The target is a cyclophilin TM1367-like domain-containing protein from Archaea.

Target sequence: MRTMRIRITVEGKGHATGELDDRNPESARRIYDSLPIEGRALLWMEEVYFDIPLDLDYENPSDSASPGDISYWPPGYALCIFFGSTQPYSPVNHIGRITKNLELFFSVDEGDRIIIEREE

Starting nanobody, numbered sequentially along its chain: DVQLVESGGGLVQPGGSLRLSCAASGDISSIQAVGWYRQAPGKQRELVATIMDDGRTNYADSVKGRFTISRDNAKNTVYLQMNSLRPEDTAVYYCNAGALTGDGFHRSYWGQGTLVTVSS

Computed backbone of the complex, before any changes:
């Protein structure tokens, strides 16, 4: 299986590494194929999210999240990064995990520019 | 707009109790979650407790069993009951409300905070 590694940059603050997985494989593939993606950070408790230009349906949704989960939230058309104990408001498609520098996301403010790109 | 006003902070001895209040006013019908955060001097802000509009609650491990979040819908007020207080609970406590706008999921509102000091 090909590793779908991503780099997540918070402009002016640093970067983290993530890897997509097979919990929601079609959602993960669609997002990976759409990279690079940019957005302005919104915060939901200890979750960073922003809308992306993809309209994906629920695939294998989950009601819960763990620190490091990277997910897609269909109602908000949003990519989500869970970095603390926060639970999703409604089910999400988990698509991957942060593998390096999860602590970066504790420094994110609303409006920060976030860039997600393939990391080869 | 939503305005949040925290109250109930103060000086308390170790083992004591305090109840914090977060009174909401303005366009509050869209609020989907309220969270309490705290920030001690020189430390990152941390999420302590959340309550969602459907009643689900979540707590940080450091406060589980000692703190209780609750809501009075008639008063548009969220409470944090803090029991068995310890010196490490000393912090400014902030209320945060999450609301949806348009097609997106947006976090929008913070109070100005209330100081809790636990000291002999």
């Amino acid at each position: 299986m090909r590793t779908m590694r991503i780099r997540i940059t918070v402009e002016g603050k640093g970067h983290a590494t993530g890897e997509l997985d097979d919990r929601n494989p079609e959602s993960a593939r669609r997002i990976y194929d759409s990279l690079p993606i940019e957005g302005r950070a919104l915060l939901w408790m200890e979750e960073v999210y922003f809308d992306i230009p993809l309209d994906l349906d629920y695939e294998n949704p989950s009601d819960s999240a763990s620190p490091g989960d990277i997910s897609y939230w269909p109602p908000g058309y949003a990519l989500c990064i869970f970095f603390g104990s926060t639970q999703p408001y409604s089910p999400v498609n988990h698509i991957g995990r942060i593998t390096k520098n999860l602590e970066l996301f504790f420094s994110v403010d609303e409006g920060d520019r976030i860039i997600i790109e393939r990391e080869e | 707009d939503v305005q949040l006003v925290e109250s109930g902070g103060g000086l308390v001895q170790p083992g004591g109790s305090l109840r914090l209040s977060c009174a909401a006013s303005g366009d509050i019908s869209s609020i989907q979650a309220v969270g309490w955060y705290r920030q001690a001097p020189g430390k990152q802000r941390e999420l302590v407790a959340t309550i969602m509009d459907d009643g689900r609650t979540n707590y940080a491990d450091s406060v589980k069993g000692r703190f209780t979040i609750s809501r009075d819908n008639a008063k548009n007020t969220v409470y944090l009951q803090m029991n068995s207080l310890r010196p490490e609970d000393t912090a400014v406590y902030y209320c945060n409300a999450g609301a949806l706008t348009g097609d997106g999921f947006h976090r929008s509102y913070w109070g100005q905070g209330t100081l809790v000091t636990v000291s002999s």

Every structure and outcome here is computed, and none has been measured.

## Candidate 1: M52Y, G98Q

The M52Y and G98Q substitutions are predicted to leave affinity about unchanged. In CDR2, methionine lies against target Q87 and Y89, whereas tyrosine meets W44 and Q87 and hydrogen-bonds to the Q87 backbone. In CDR3, glutamine reaches target W44 and M45, where glycine only grazed W44. Binder L100 and H106 lose their contacts, perhaps offsetting these gains, and the starting design stays.

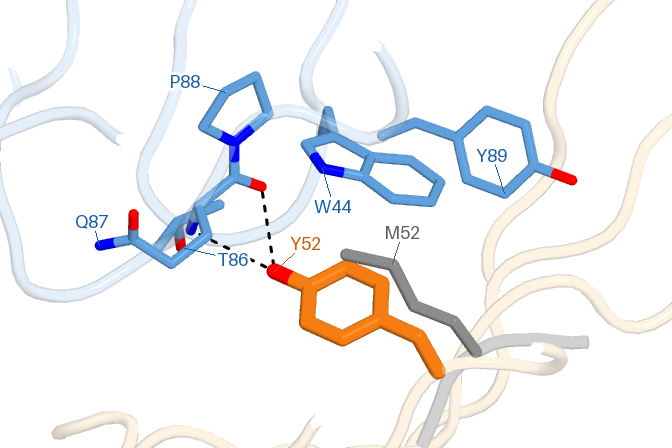
M52Y near target W44, Q87 and Y89, with the old side chain gray, the new one orange and target residues blue. Dashes in these pictures mark polar contacts in a single prediction; the text goes by what most predictions agree on, which may be fewer bonds.

## Candidate 2: V34W, F105Y

With V34W and F105Y, predicted binding is weaker than for the best design so far. Binder V34 only brushes target M45, and F105 has no lasting contact. The variant cannot be placed reliably, so contacts offer no explanation, though tryptophan may be too bulky at 34.

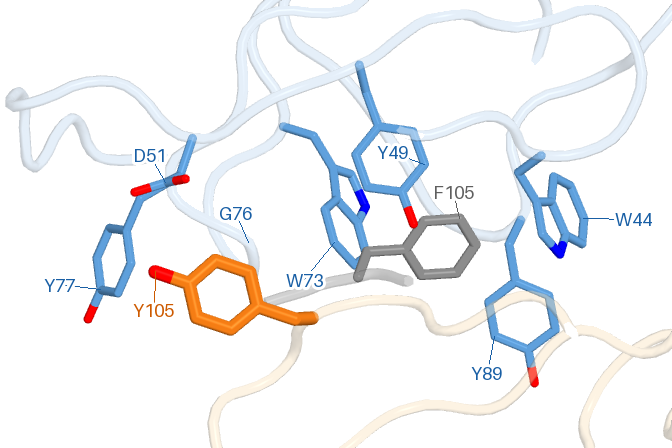
F105Y with target W44, Y49, W73 and Y89.

## Candidate 3: Q32G, F105Y

Carrying Q32G and F105Y, the binder is predicted to be greatly impaired. In CDR1, Q32 rests against target W44 and Y89 and hydrogen-bonds to Y89. Glycine leaves no side chain to meet those rings and may loosen the loop, but the pose is uncertain and F105Y may contribute.

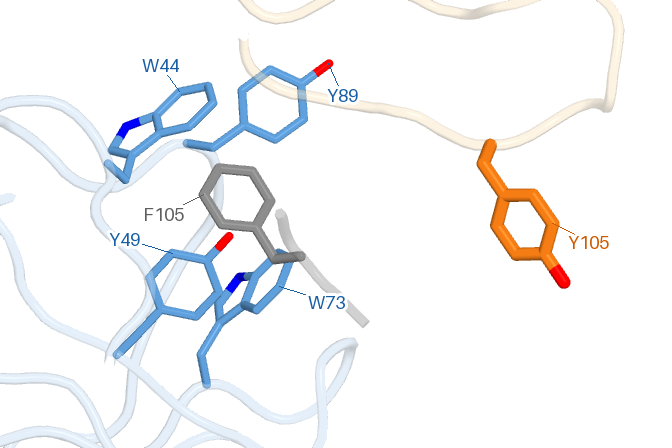
F105Y, laid onto the earlier pose, with target W44, Y49, W73 and Y89.

## Candidate 4: Q32A, G98Q, H106F

The complex bearing Q32A, G98Q and H106F is predicted to be far tighter. The binder shifts its pose, and position 106 in CDR3 trades histidine's contact with target L42 for a phenylalanine seat among W44, Y49, W73 and Y89, with a backbone hydrogen bond to Y49. A nonpolar ring plausibly suits this aromatic cluster better than a polar one.

Binder A32 still touches target W44 and Y89, without the hydrogen bond. Binder Q98 lies against target W44 and bonds to the L43 and M45 backbones. No substitution can be credited alone, and all three pass into the new best design so far.

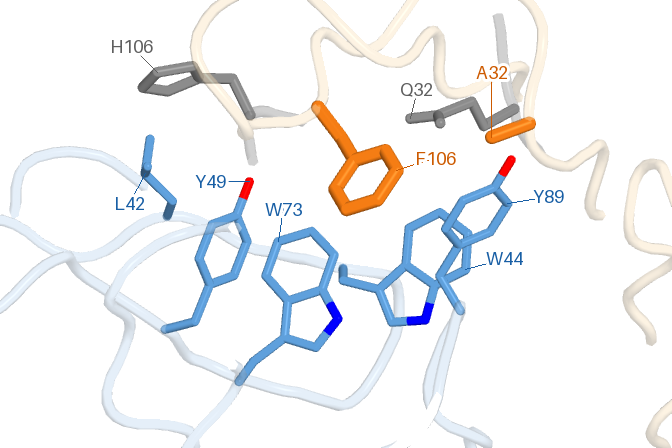
H106F and Q32A with target L42, W44, Y49, W73 and Y89.

## Candidate 5: F105Y, F106M

As a variant of the best design so far, F105Y with F106M is a much weaker predicted binder. Methionine merely skims target Y49, and position 105 loses its hold on target L42 and Y49. A flexible chain seems a poor replacement for a flat ring among the target's aromatics.

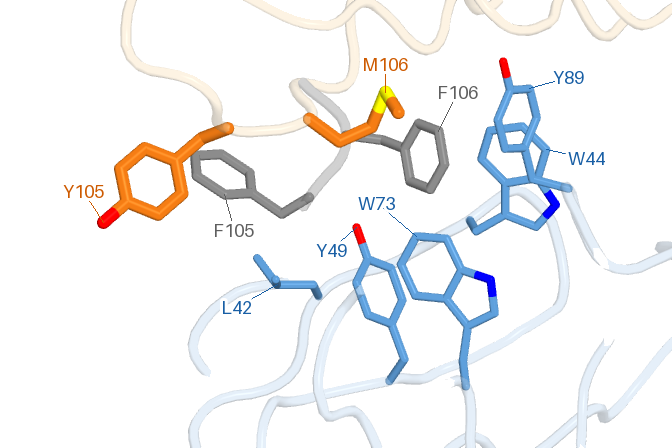
F106M and F105Y with target L42, W44, Y49, W73 and Y89.

## Candidate 6: A32I, D53I, Y59V

For A32I, D53I and Y59V, the prediction is a large loss of affinity. Binder I32 keeps alanine's partners, and position 59 had only a faint contact with target S85 to lose. The clearest change is at 53 in CDR2, where aspartate hydrogen-bonds to target Y89 and nonpolar isoleucine makes no stable contact.

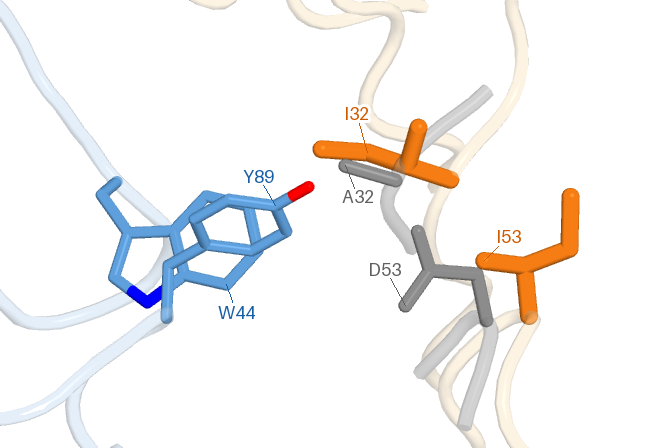
A32I and D53I with target W44 and Y89.

## Candidate 7: A32D, D53N, Y59W

The A32D, D53N and Y59W substitutions sharply compromise predicted affinity. Binder D32 gains a hydrogen bond to target Y89 but leaves W44, while W59 remains marginal at target S85. Despite its similar shape, asparagine at 53 loses Y89, suggesting that the tyrosine hydroxyl prefers a charged acceptor there.

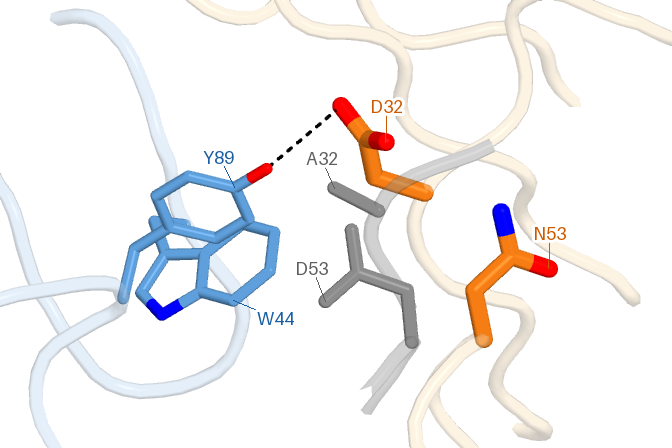
A32D and D53N with target W44 and Y89.

## Candidate 8: R56E, G104N, F106L

With R56E, G104N and F106L, computed binding is far weaker, and no dependable pose emerges. Binder R56 donates hydrogen bonds to the backbone of target P88 and Y89, which glutamate cannot do, and leucine removes the ring at 106. Binder G104 had only glancing contacts, and the effect of replacing it cannot be separated.

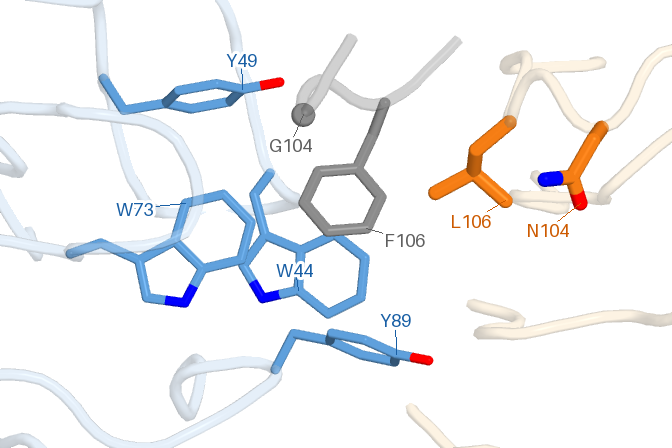
F106L and G104N, laid onto the earlier pose, with target W44, Y49, W73 and Y89.

## Candidate 9: A32W, F106W

Carrying A32W and F106W, the binder is severely impaired in predicted binding. Both positions originally touch target W44 and Y89, so enlarging them together may overcrowd that surface. Without a trustworthy pose, this remains conjecture.

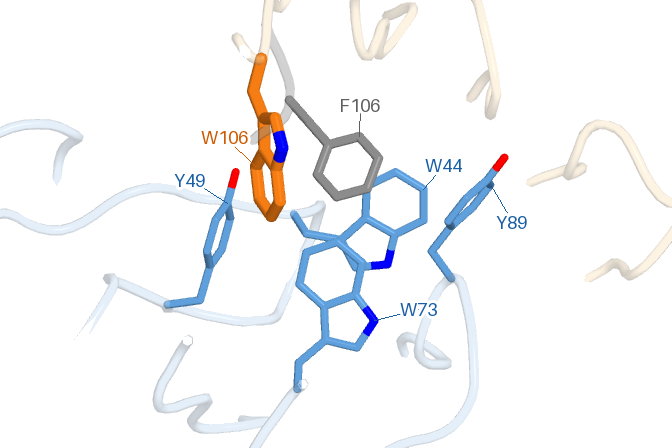
F106W, laid onto the earlier pose, with target W44, Y49, W73 and Y89.

## Candidate 10: N58D, F105Y

The complex bearing N58D and F105Y is predicted to be about as tight as with the best design so far, which is retained. Aspartate still hydrogen-bonds to target S85, though no longer to its backbone, and tyrosine lies against target L42 and Y49 as phenylalanine does. This tolerance points to F106M as the likelier cause of the loss in candidate 5.

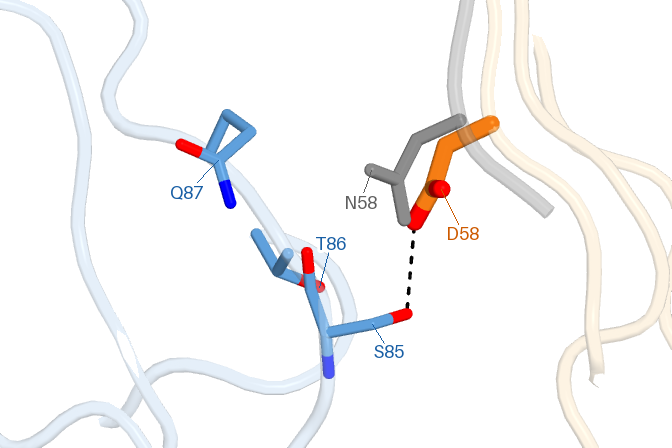
N58D with target S85, T86 and Q87.

## Candidate 11: T50V, N58S, F106L

The variant with T50V, N58S and F106L is a far weaker predicted binder, with no credible placement. The substitutions affect the binder's contact with target M45, its hydrogen bonds to S85 and its seat in the aromatic cluster, respectively. Leucine at 106 again accompanies a loss, though never on its own.

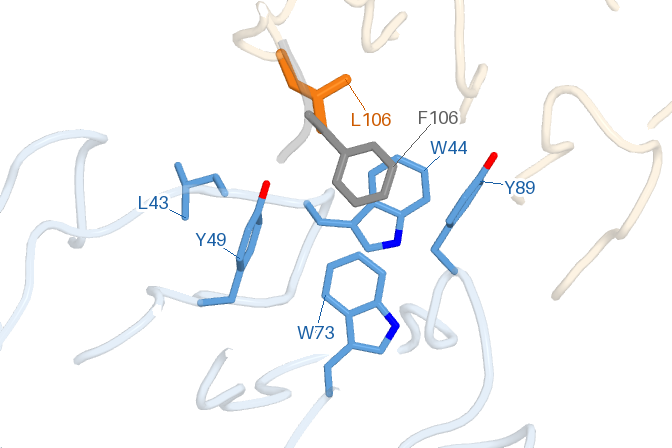
F106L with target W44, Y49, W73 and Y89.

## Candidate 12: L100A, F105Q, F106L

For L100A, F105Q and F106L, the expected outcome is a steep drop in affinity. Binder A100 loses target Y89, Q105 hardly reaches target L42, and L106 only brushes target L42 and Y49. Hydrogen bonds appearing elsewhere, to target M45 and E110, apparently cannot replace this nonpolar CDR3 surface.

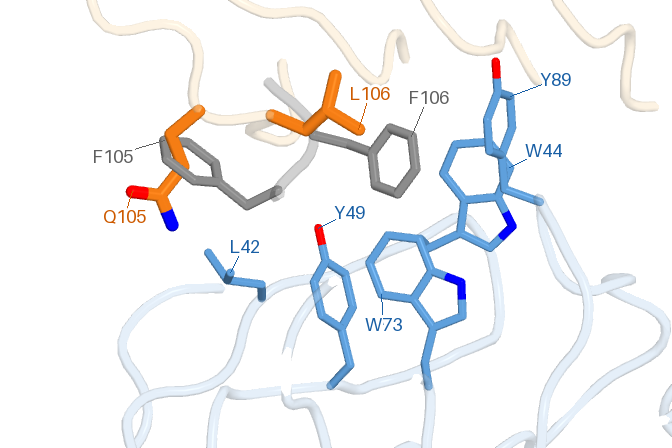
F106L and F105Q with target L42, W44, Y49, W73 and Y89.

## Candidate 13: M52F, F106H

The M52F and F106H substitutions greatly reduce predicted affinity. Phenylalanine at 52 keeps target W44 and Q87 and adds Y89. Histidine, back at 106, hydrogen-bonds to target Y49 but gives up the close fit among the rings. This supports, without isolating, a role for H106F in the earlier gain.

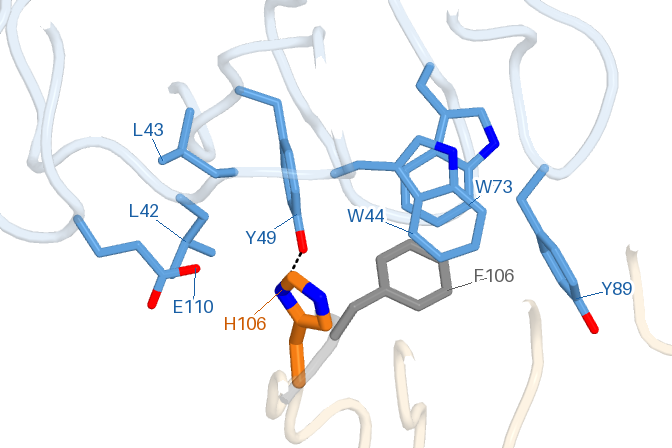
F106H with target W44, Y49, W73 and Y89.

## Candidate 14: N58S, F106N

With N58S and F106N, modelled binding is much weakened. The shorter serine scarcely reaches target S85. Asparagine at 106 behaves like histidine, bonding to target Y49 while leaving the rest of the cluster, so a polar contact seems poor compensation for the phenyl ring.

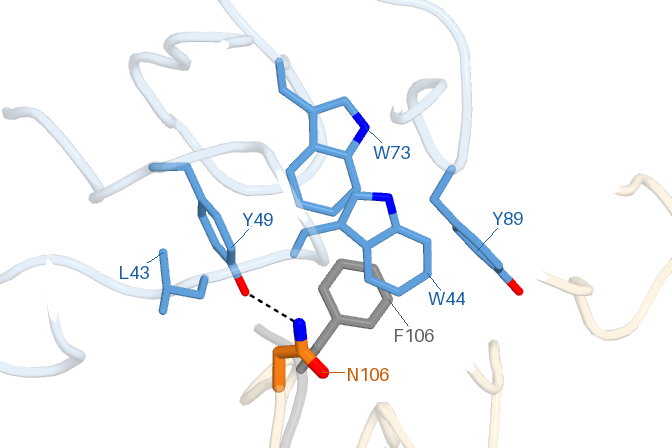
F106N with target W44, Y49, W73 and Y89.

## Candidate 15: A32L, R56K

Carrying A32L and R56K, the binder is predicted to bind far less well, and its pose is unresolved. Leucine adds bulk beside target W44 and Y89. Lysine keeps the positive charge but lacks arginine's broad guanidinium group, which may be needed to bridge the target's P88 and Y89 backbones. Either could be responsible.

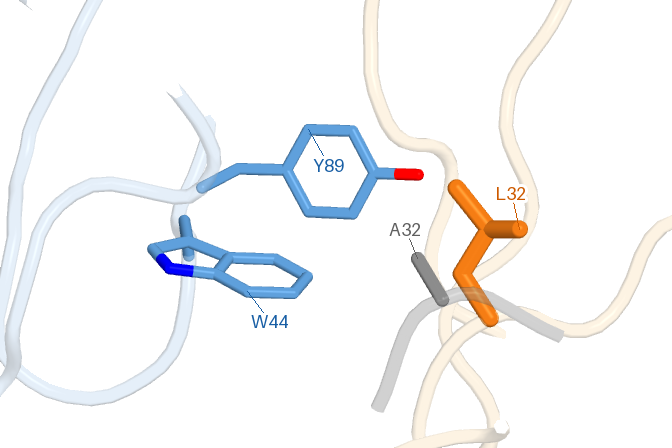
A32L with target W44 and Y89.

## Candidate 16: M52Y, S108Q

The complex bearing M52Y and S108Q is predicted to be tighter. Tyrosine keeps methionine's contacts with target W44 and Q87, adds M45 and hydrogen-bonds to the Q87 backbone. In CDR3, glutamine bonds to target E110, where the shorter serine made no lasting contact.

Because M52Y brought no net gain in candidate 1, the benefit may come from S108Q or depend on the shifted pose. Both substitutions join the best design so far.

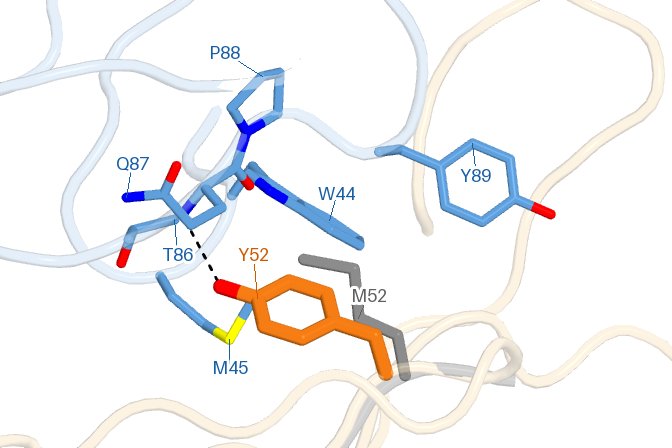
M52Y with target W44, M45, Q87 and Y89.

## Candidate 17: Y52T, D53I

The variant with Y52T and D53I is a much poorer predicted binder and cannot be positioned with confidence. Threonine is probably too short to span target W44, M45 and Q87, and isoleucine cannot reproduce aspartate's hydrogen bond to target Y89.

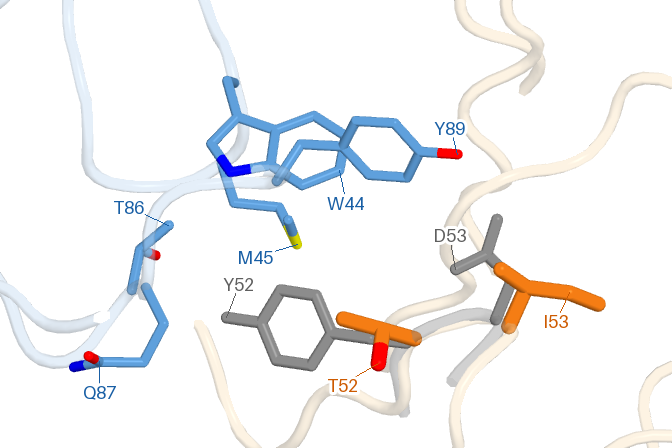
Y52T and D53I, laid onto the earlier pose, with target W44, M45, Q87 and Y89.

## Candidate 18: A33S, R56S

For A33S and R56S, the predicted outcome is a large loss of affinity, with no reliable pose. Serine at 33 puts a hydroxyl where a methyl group meets target W44. Serine at 56 is likely too short to reach the backbone of target P88 and Y89.

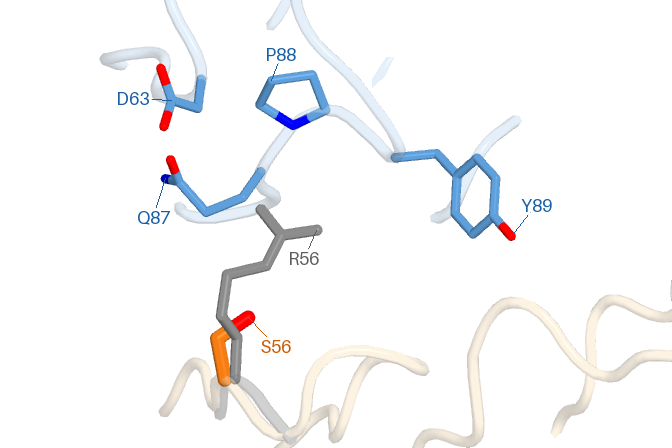
R56S, laid onto the earlier pose, with target D63, Q87, P88 and Y89.

## Candidate 19: G104N, F105K

The G104N and F105K substitutions boost predicted affinity. Where glycine only skims target W73, P75 and G76, asparagine rests against W73 and P75 and hydrogen-bonds to the P75 backbone. Lysine gives up target Y49 but retains L42, presumably through its hydrocarbon stem.

The added contacts suggest that N104 drives the gain, and that candidate 8 suffered from its other substitutions. Both G104N and F105K are kept.

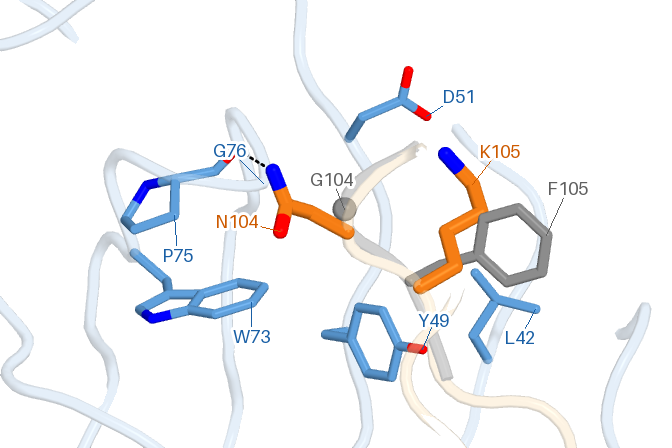
G104N and F105K with target L42, Y49, W73 and P75.

## What the predictions favor

The best design overall is candidate 19, predicted to bind far better than the start through a confidently modelled interface. It carries Q32A, M52Y, G98Q, G104N, F105K, H106F and S108Q.

Final sequence: DVQLVESGGGLVQPGGSLRLSCAASGDISSIAAVGWYRQAPGKQRELVATIYDDGRTNYADSVKGRFTISRDNAKNTVYLQMNSLRPEDTAVYYCNAQALTGDNKFRQYWGQGTLVTVSS

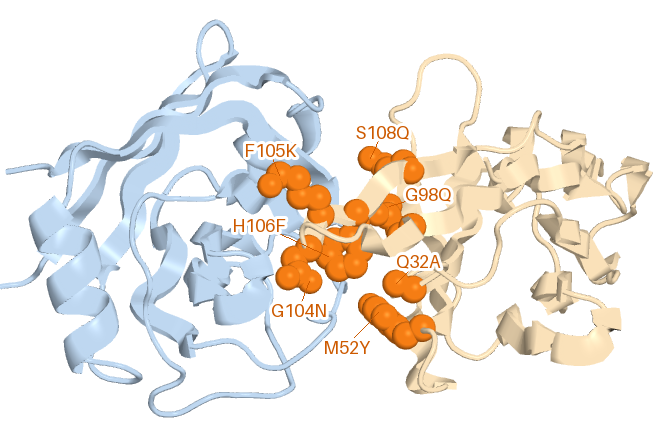
The final complex, with the target pale blue, the binder pale orange and side chains that differ from the start as orange spheres.

The predictions favor phenylalanine at binder position 106, seated among target W44, Y49, W73 and Y89. Every candidate replacing it, whether with an aliphatic, polar or larger residue, fares far worse, although each carries other substitutions. Around target W44 and M45, they favor small alanines at binder positions 32 and 33, tyrosine at 52 and glutamine at 98, supported by L47 and T50.

Around this core, the favored polar groups are binder D53 for target Y89, R56 for the P88 and Y89 backbones, N104 for the P75 backbone and Q108 for E110. Binder position 105 is more forgiving, with phenylalanine, tyrosine and lysine all able to lie against target L42. The changes to avoid, on these predictions, are replacing F106, D53 or R56, even with close relatives, adding bulk or charge at 32, and trading contact with the target's aromatic rings for an isolated hydrogen bond.